The target was the Ras-binding domain (PI3K-RBD) of human phosphatidylinositol 4,5-bisphosphate 3-kinase catalytic subunit gamma.

Target sequence: NNCIFIVIHRSTTSQTIKVSPDDTPGAILQSFFTKMAKKKSLMDIPESQSEQDFVLRVCGRDEYLVGETPIKNFQWVRHCLKNGEEIHVVLDT

Starting nanobody, numbered sequentially: QLQLVESGGGLVQAGGSLRLSCTASGFTYHMGWFRQGPGKEREFVASIYSRSGYTNYADSVKGRFTISRDNAKNTLYLQMNSLKSEDTAVYYCAAIRRPKDGDYSDEDDMDYWGKGTRVTVSS

Co-folded model of the target and the binder:
């Protein structure tokens, strides 16, 4: 039972991604874009852009989940897990 | 078995307002509204996470429609303002009870559906 659910918001959609606590933000973005490629809802992301053009930003805050850090080690993520709060991020440029 | 019952549909003049309701028979994690207009595929309208209150809106309704929820009553609302003829559709309530991997604006990822309530916007 070793998973985290992260809600990724963009435009008119939100997508929940089931991830390992050890996944980095880059791995999460790659998983998200792989999943988006299988769906017709890709029209919200220009063809000229790829996962490397985006970052994960905490909803409502100027705080970014970046780098080679496992997702479980970000303080905000730990706060959400401790308090039973949902993890909501925006796919930002 | 979660049941969803919509109400509030009817005939309204363009520029008018209407409020839809959907009562759930139990706990929900995420709820939303979808609609199907004449000759069209069903499309996402708006959604809300029951606990956190985060919302999403289709571009076509942003600024005109407001989704909300009364958790004490297990009731979802859609306040529709500045209605246009293109808003004419059967509106469906949909829900997910527990978090799962998926796109919650995608009708194929919804687990439970109401029977729908008809909204007709006359010009």
């Amino acid at each position: 039972n070793n998973c985290i659910f992260i809600v990724i918001h963009r435009s008119t959609t939100s997508q929940t991604i089931k991830v390992s606590p050890d996944d980095t933000p880059g791995a999460i973005l790659q998983s998200f874009f792989t999943k988006m490629a299988k769906k017709k809802s890709l029209m919200d992301i220009p063809e000229s852009q790829s996962e490397q053009d985006f970052v994960l930003r905490v909803c409502g805050r100027d705080e970014y989940l970046v780098g080679e850090t496992p997702i479980k080690n970000f303080q905000w993520v730990r706060h959400c897990l401790k308090n039973g709060e949902e993890i909501h991020v925006v796919l930002d440029t | 078995q979660l049941q969803l019952v919509e109400s509030g549909g009817g005939l309204v003049q363009a520029g008018g307002s209407l409020r839809l309701s959907c009562t759930a028979s139990g706990f929900t994690y995420h709820m939303g509204w979808f609609r199907q207009g004449p000759g069209k595929e069903r499309e996402f309208v708006a959604s809300i996470y029951s606990r956190s209150g985060y919302t999403n809106y289709a571009d076509s309704v942003k600024g005109r429609f407001t989704i909300s929820r009364d958790n004490a009553k297990n009731t979802l609302y859609l306040q529709m303002n500045s209605l246009k003829s293109e808003d004419t559709a059967v509106y469906y309530c949909a829900a997910i009870r527990r978090p799962k991997d998926g796109d919650y604006s995608d009708e194929d990822d919804m687990d439970y559906w109401g029977k729908g309530t008809r909204v007709t916007v006359s010009s």

All structures and binding outcomes here were computed rather than measured.

In the model, the binder change Tyr54→Ile left the nanobody no more or less sticky toward the target. Tyrosine had rested against the target's His9, Cys59 and His88, whereas the smaller isoleucine reached only His88. The starting design remained the parent sequence, the best design so far, on which the next variant was built.

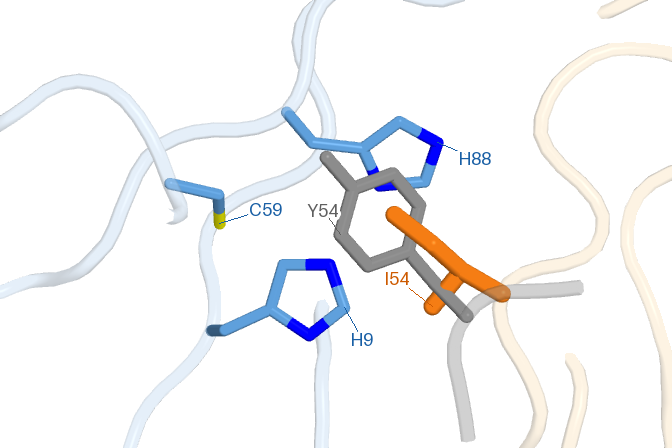
Tyr54→Ile beside target His9, Cys59 and His88, with the old side chain gray, the new one orange and target residues blue. Here and below, any dashes link polar atoms that lie close in one sampled model; a bond that most other predictions lack is treated as absent in the text.

Tyr54→Phe was flagged as probably neutral for predicted affinity and was set aside. Phenylalanine kept the contacts with target His9, Cys59 and His88, suggesting that the tyrosine hydroxyl contributed little.

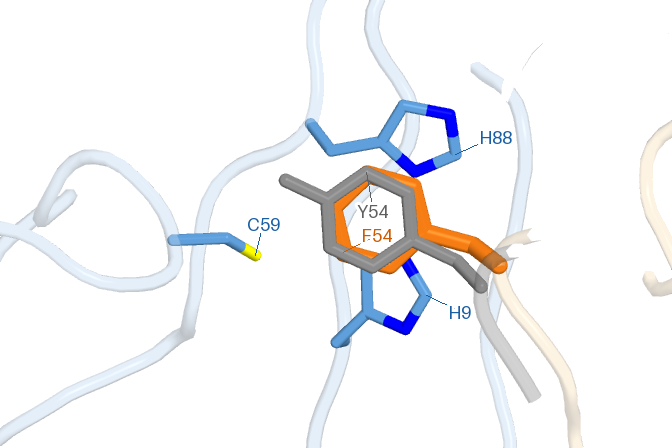
Tyr54→Phe beside target His9, Cys59 and His88.

If Tyr104→Phe were made, the prediction indicated, binding would probably be untouched. Either ring lay against target Thr16, so this hydroxyl also appeared dispensable. The parent sequence kept its tyrosine.

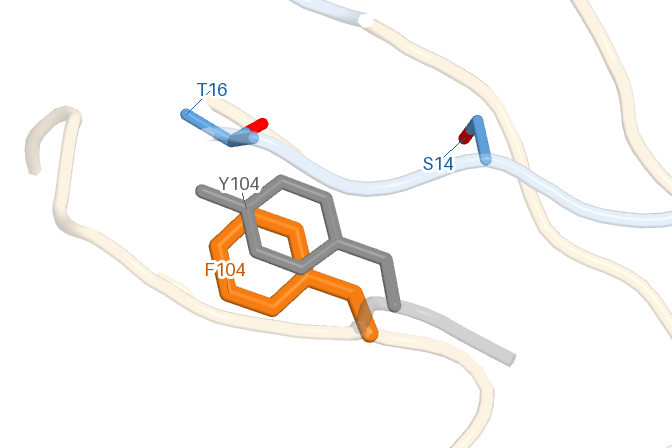
Tyr104→Phe beside target Ser14 and Thr16.

Pro99→Ile rendered the modelled binder less sticky and was dropped. Proline had touched target Phe5, and isoleucine touched both Phe5 and Thr16, although binder Asn56 lost its hydrogen bond to target Ser14. Proline restricts the backbone, and that support for the loop may have mattered more than extra contact.

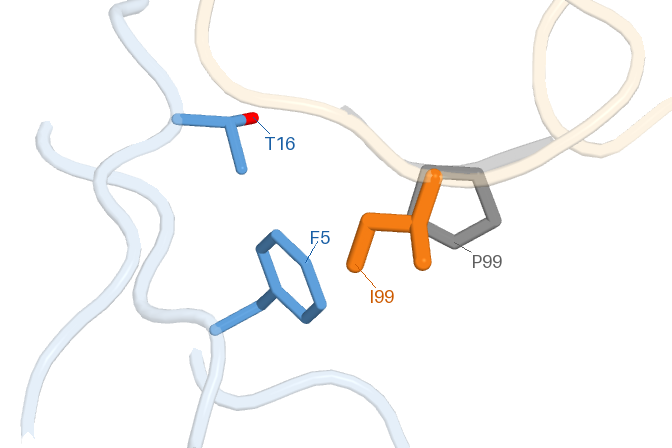
Pro99→Ile beside target Phe5 and Thr16.

Arg51→Lys registered as a predicted affinity gain and entered the parent sequence. Both side chains donated a hydrogen bond to the backbone of target Gly84, so that contact did not explain the difference. The benefit may have come from elsewhere, as binder Tyr49 settled against target Glu86 and binder Asp101 against target Ile17.

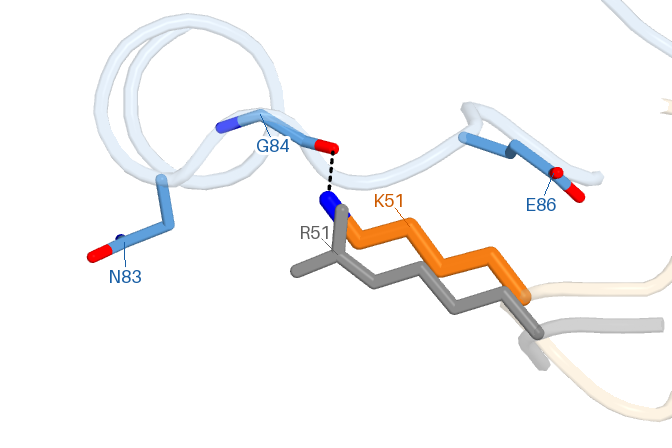
Arg51→Lys beside target Asn83, Gly84 and Glu86.

With Ser52→Tyr, binding was predicted to be severely compromised, and the variant was discarded. The small serine had formed hydrogen bonds with target Glu86 and His88. The variant could not be placed reliably on the target, so a poor fit for the rigid ring was only a possible explanation.

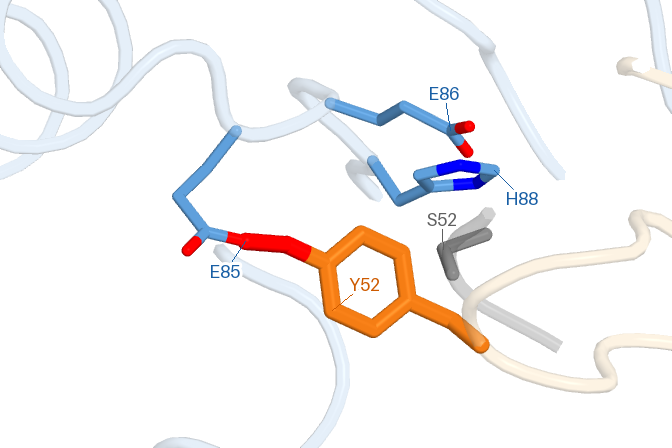
Ser52→Tyr beside target Glu85, Glu86 and His88.

Asp101→Ser made the binder less sticky in the model, so aspartate stayed. Serine preserved the hydrogen bond to the backbone of target Lys18 but gave up packing against Ile17 and Lys18 and a salt bridge to Lys35. This lysine-bearing patch of the target seemed to favor a negative charge with more reach.

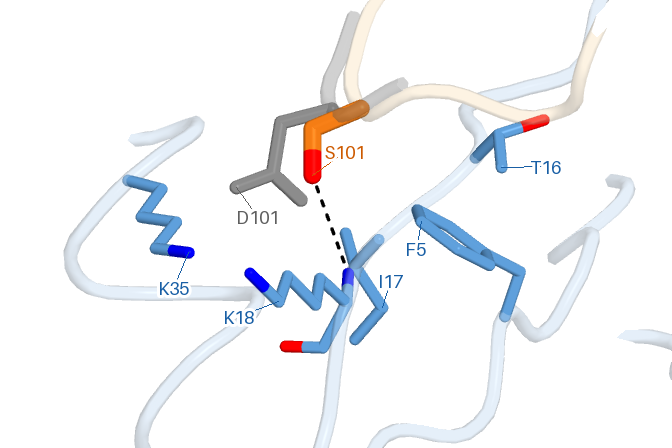
Asp101→Ser beside target Ile17, Lys18 and Lys35.

Ser52→Arg was flagged as making little difference to computed affinity and was not kept. In place of serine's side-chain hydrogen bonds, arginine lay against target Trp76, Glu85 and His88, with a salt bridge to Glu85 and a backbone hydrogen bond to Glu86. A large residue could therefore fit, perhaps because this one was flexible and complemented the nearby acids.

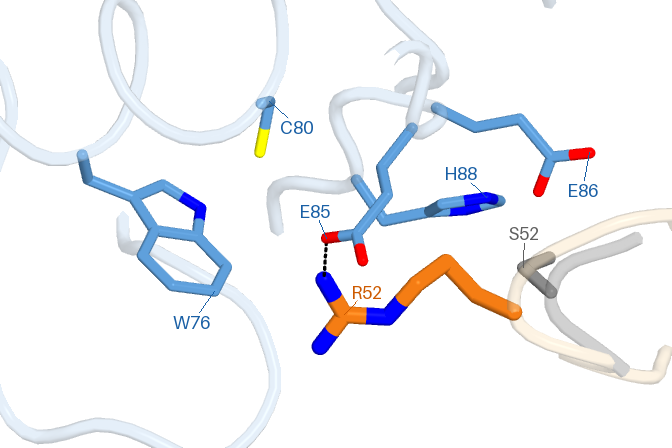
Ser52→Arg beside target Trp76, Glu85, Glu86 and His88.

Were Asn56→Tyr made, binding would be expected to stay about the same. Asparagine had touched target Thr12 and Thr13 and bonded to Ser14, while tyrosine packed against and hydrogen-bonded to both His9 and Ser14. Hydrogen bonds lost by binder Tyr49 and Ser52 may have offset those additions, and asparagine was retained.

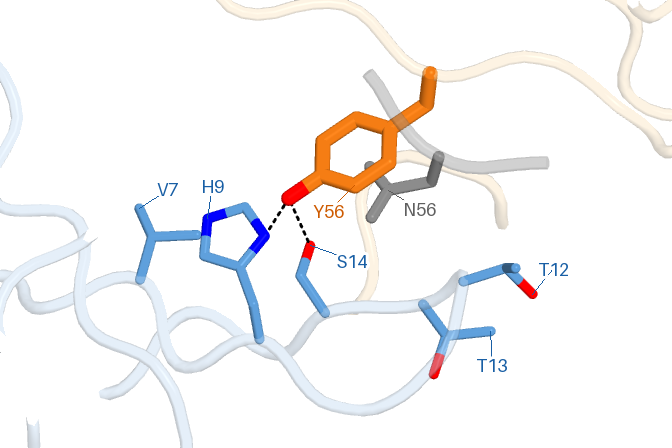
Asn56→Tyr beside target His9, Thr12, Thr13 and Ser14.

In the prediction, Asp109→Trp loosened the binder's hold, and it was rejected. Aspartate had formed a salt bridge with target Lys39, whereas tryptophan found no lasting partner. Binder Asp101 also lost its packing against target Ile17 and Lys18. Hydrophobic bulk was apparently a poor substitute for the charge pair.

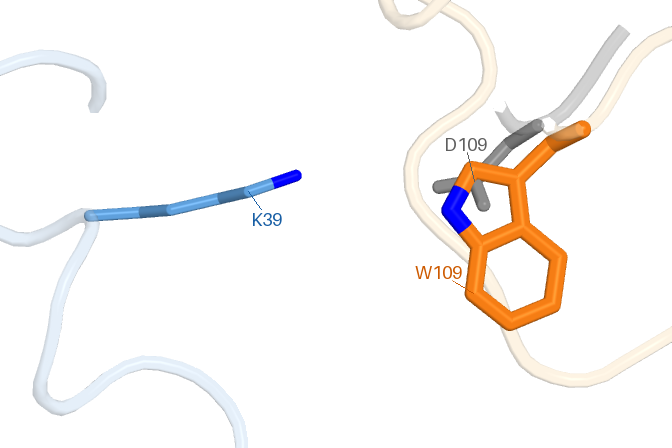
Asp109→Trp beside target Lys39.

Lys51→Gln came back as roughly neutral for predicted affinity, and lysine stayed. Glutamine lost the hydrogen bond to the backbone of target Gly84 and only grazed Glu86. Neither that bond nor the positive charge seemed essential.

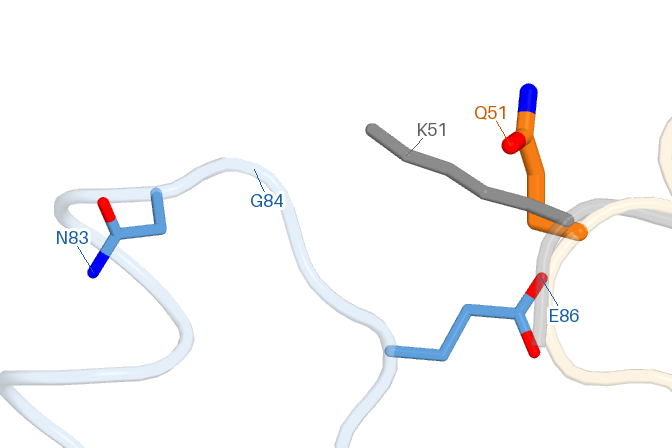
Lys51→Gln beside target Asn83, Gly84 and Glu86.

If Ser105→Gln were made, the model suggested, binding would probably improve, and the change joined Lys51 in the parent sequence. Serine had scarcely reached target Thr13. The longer glutamine packed against it and hydrogen-bonded to the backbone of target Ser14, plausibly because its amide could span a gap that serine could not.

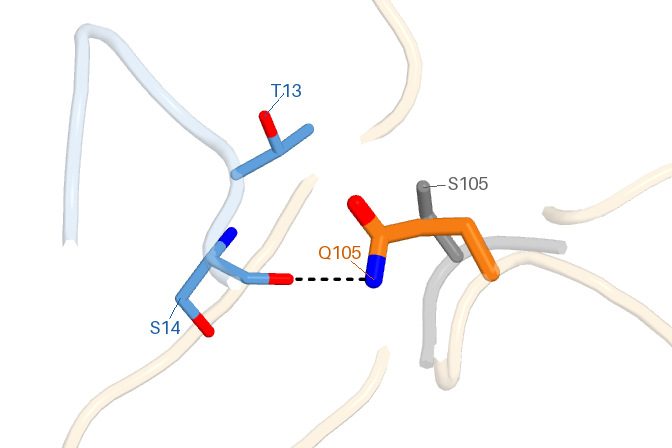
Ser105→Gln beside target Thr13 and Ser14.

The reversal Lys51→Arg left the modelled binder about as sticky as before and was not adopted. Both residues again bonded to the backbone of target Gly84. Lysine's earlier advantage did not reappear with Gln105 present, which cautioned against reading it as a firm preference.

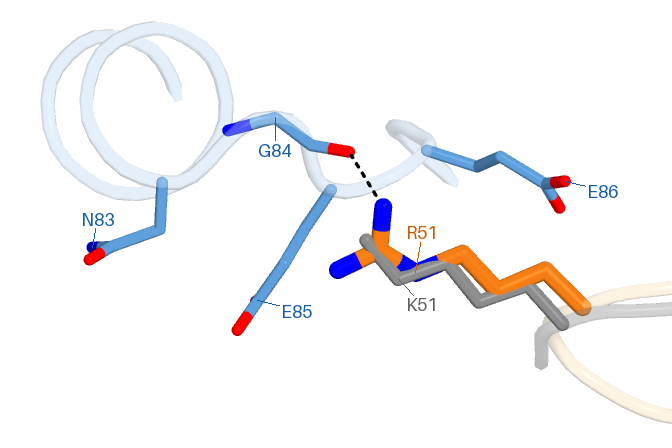
Lys51→Arg beside target Asn83, Gly84, Glu85 and Glu86.

Asp101→Glu was flagged as a gain in computed affinity and was carried forward. Glutamate kept the salt bridge to target Lys35 and both contacts with Lys18, and added packing against Ile17. Its extra methylene probably supplied reach while preserving the charge. Contacts also shifted elsewhere, with the backbones of binder Lys51 and Ser52 now bonding to target Glu86.

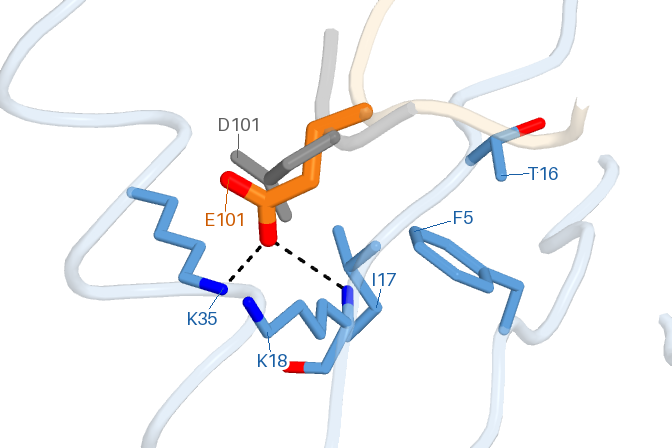
Asp101→Glu beside target Ile17, Lys18 and Lys35.

With Tyr49→Arg, binding was expected to be greatly compromised, so tyrosine stayed. Its ring had lain against target Val7, Glu86 and His88. Arginine lost His88 but gained a hydrogen bond to target Thr16 and a salt bridge to Glu86. These apparently could not repay the loss of aromatic packing and of the backbone bonds from binder Lys51 and Ser52 to target Glu86.

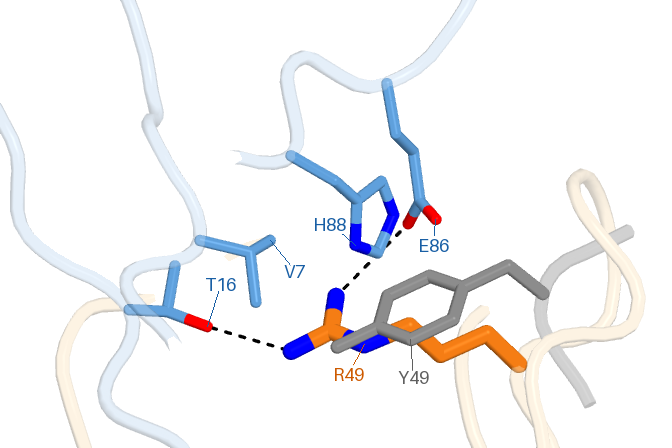
Tyr49→Arg beside target Val7, Thr16, Glu86 and His88.

Gly102→Thr rendered the binder less sticky in the model and was dropped. The backbone-to-backbone hydrogen bond with target Thr16 survived, but binder Tyr49 and Lys51 lost contacts with target Glu86. A branched side chain may have strained a loop shape that glycine adopted easily.

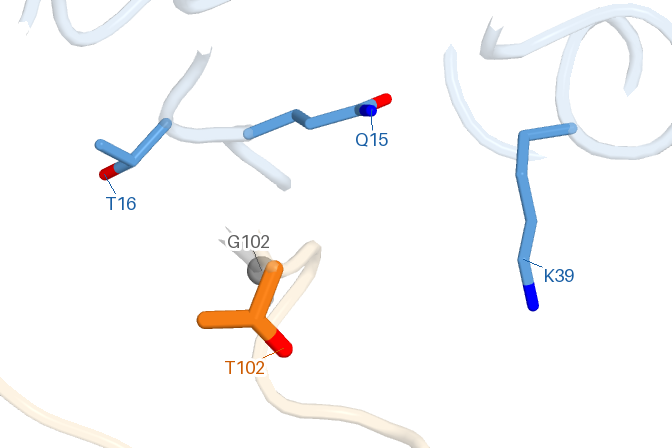
Gly102→Thr beside target Gln15, Thr16 and Lys39.

Gln105→Pro registered as a predicted affinity loss and was not kept. In the parent sequence, glutamine by then bonded to the backbone of target Thr12. Proline merely rested against target Thr13, and binder Tyr104 lost contact with target Thr16. The missing hydrogen-bond donor and a stiffer backbone could both have contributed.

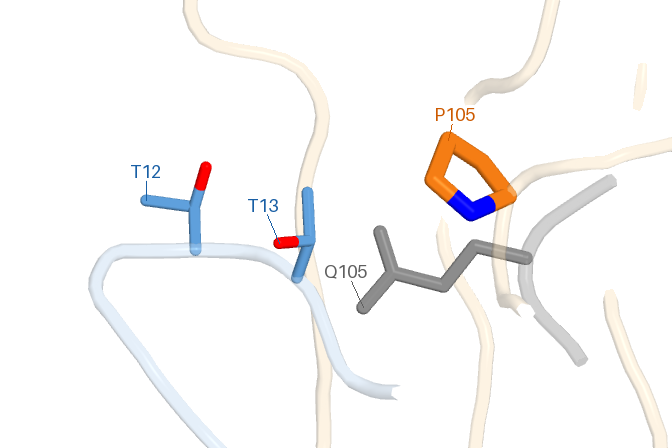
Gln105→Pro beside target Thr12 and Thr13.

The best design overall combined Arg51→Lys, Ser105→Gln and Asp101→Glu. It was predicted to bind far better than the starting nanobody, and its interface was modelled with confidence.

Final sequence: QLQLVESGGGLVQAGGSLRLSCTASGFTYHMGWFRQGPGKEREFVASIYSKSGYTNYADSVKGRFTISRDNAKNTLYLQMNSLKSEDTAVYYCAAIRRPKEGDYQDEDDMDYWGKGTRVTVSS

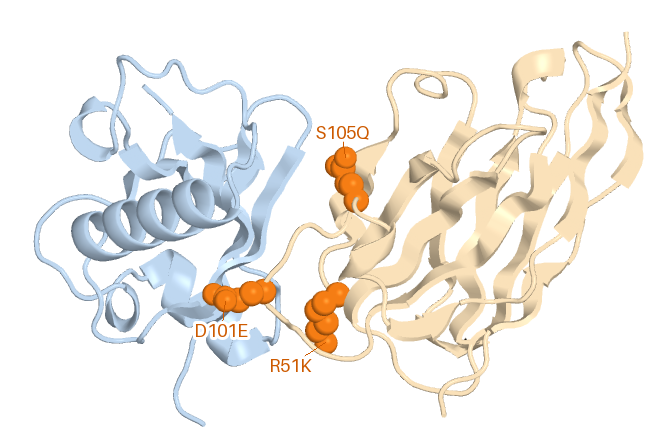
The whole final complex, with the target pale blue, the binder pale orange and side chains that differ from the start as orange spheres.

Taken together, the predictions favored a binder with a long acidic side chain at position 101, facing target Ile17, Lys18 and Lys35, and a hydrogen-bonding glutamine at 105, reaching the target backbone around Thr12 to Ser14. In the same binder loop, they favored keeping Pro99 against target Phe5, Gly102 paired with target Thr16, and the acid at 109, although its salt bridge was absent from the final interface. Either aromatic ring served at 104.

Against the target's Val7, Glu86 and His88, the predictions favored binder Tyr49, supported by serine or a flexible arginine at 52. Binder positions 51, 54 and 56 were more tolerant, with lysine holding an inconsistent edge at 51. The changes most strongly disfavored were arginine at 49 and tyrosine at 52, followed by removing either tested acid, replacing the loop's proline or glycine with a branched residue, or placing proline at 105.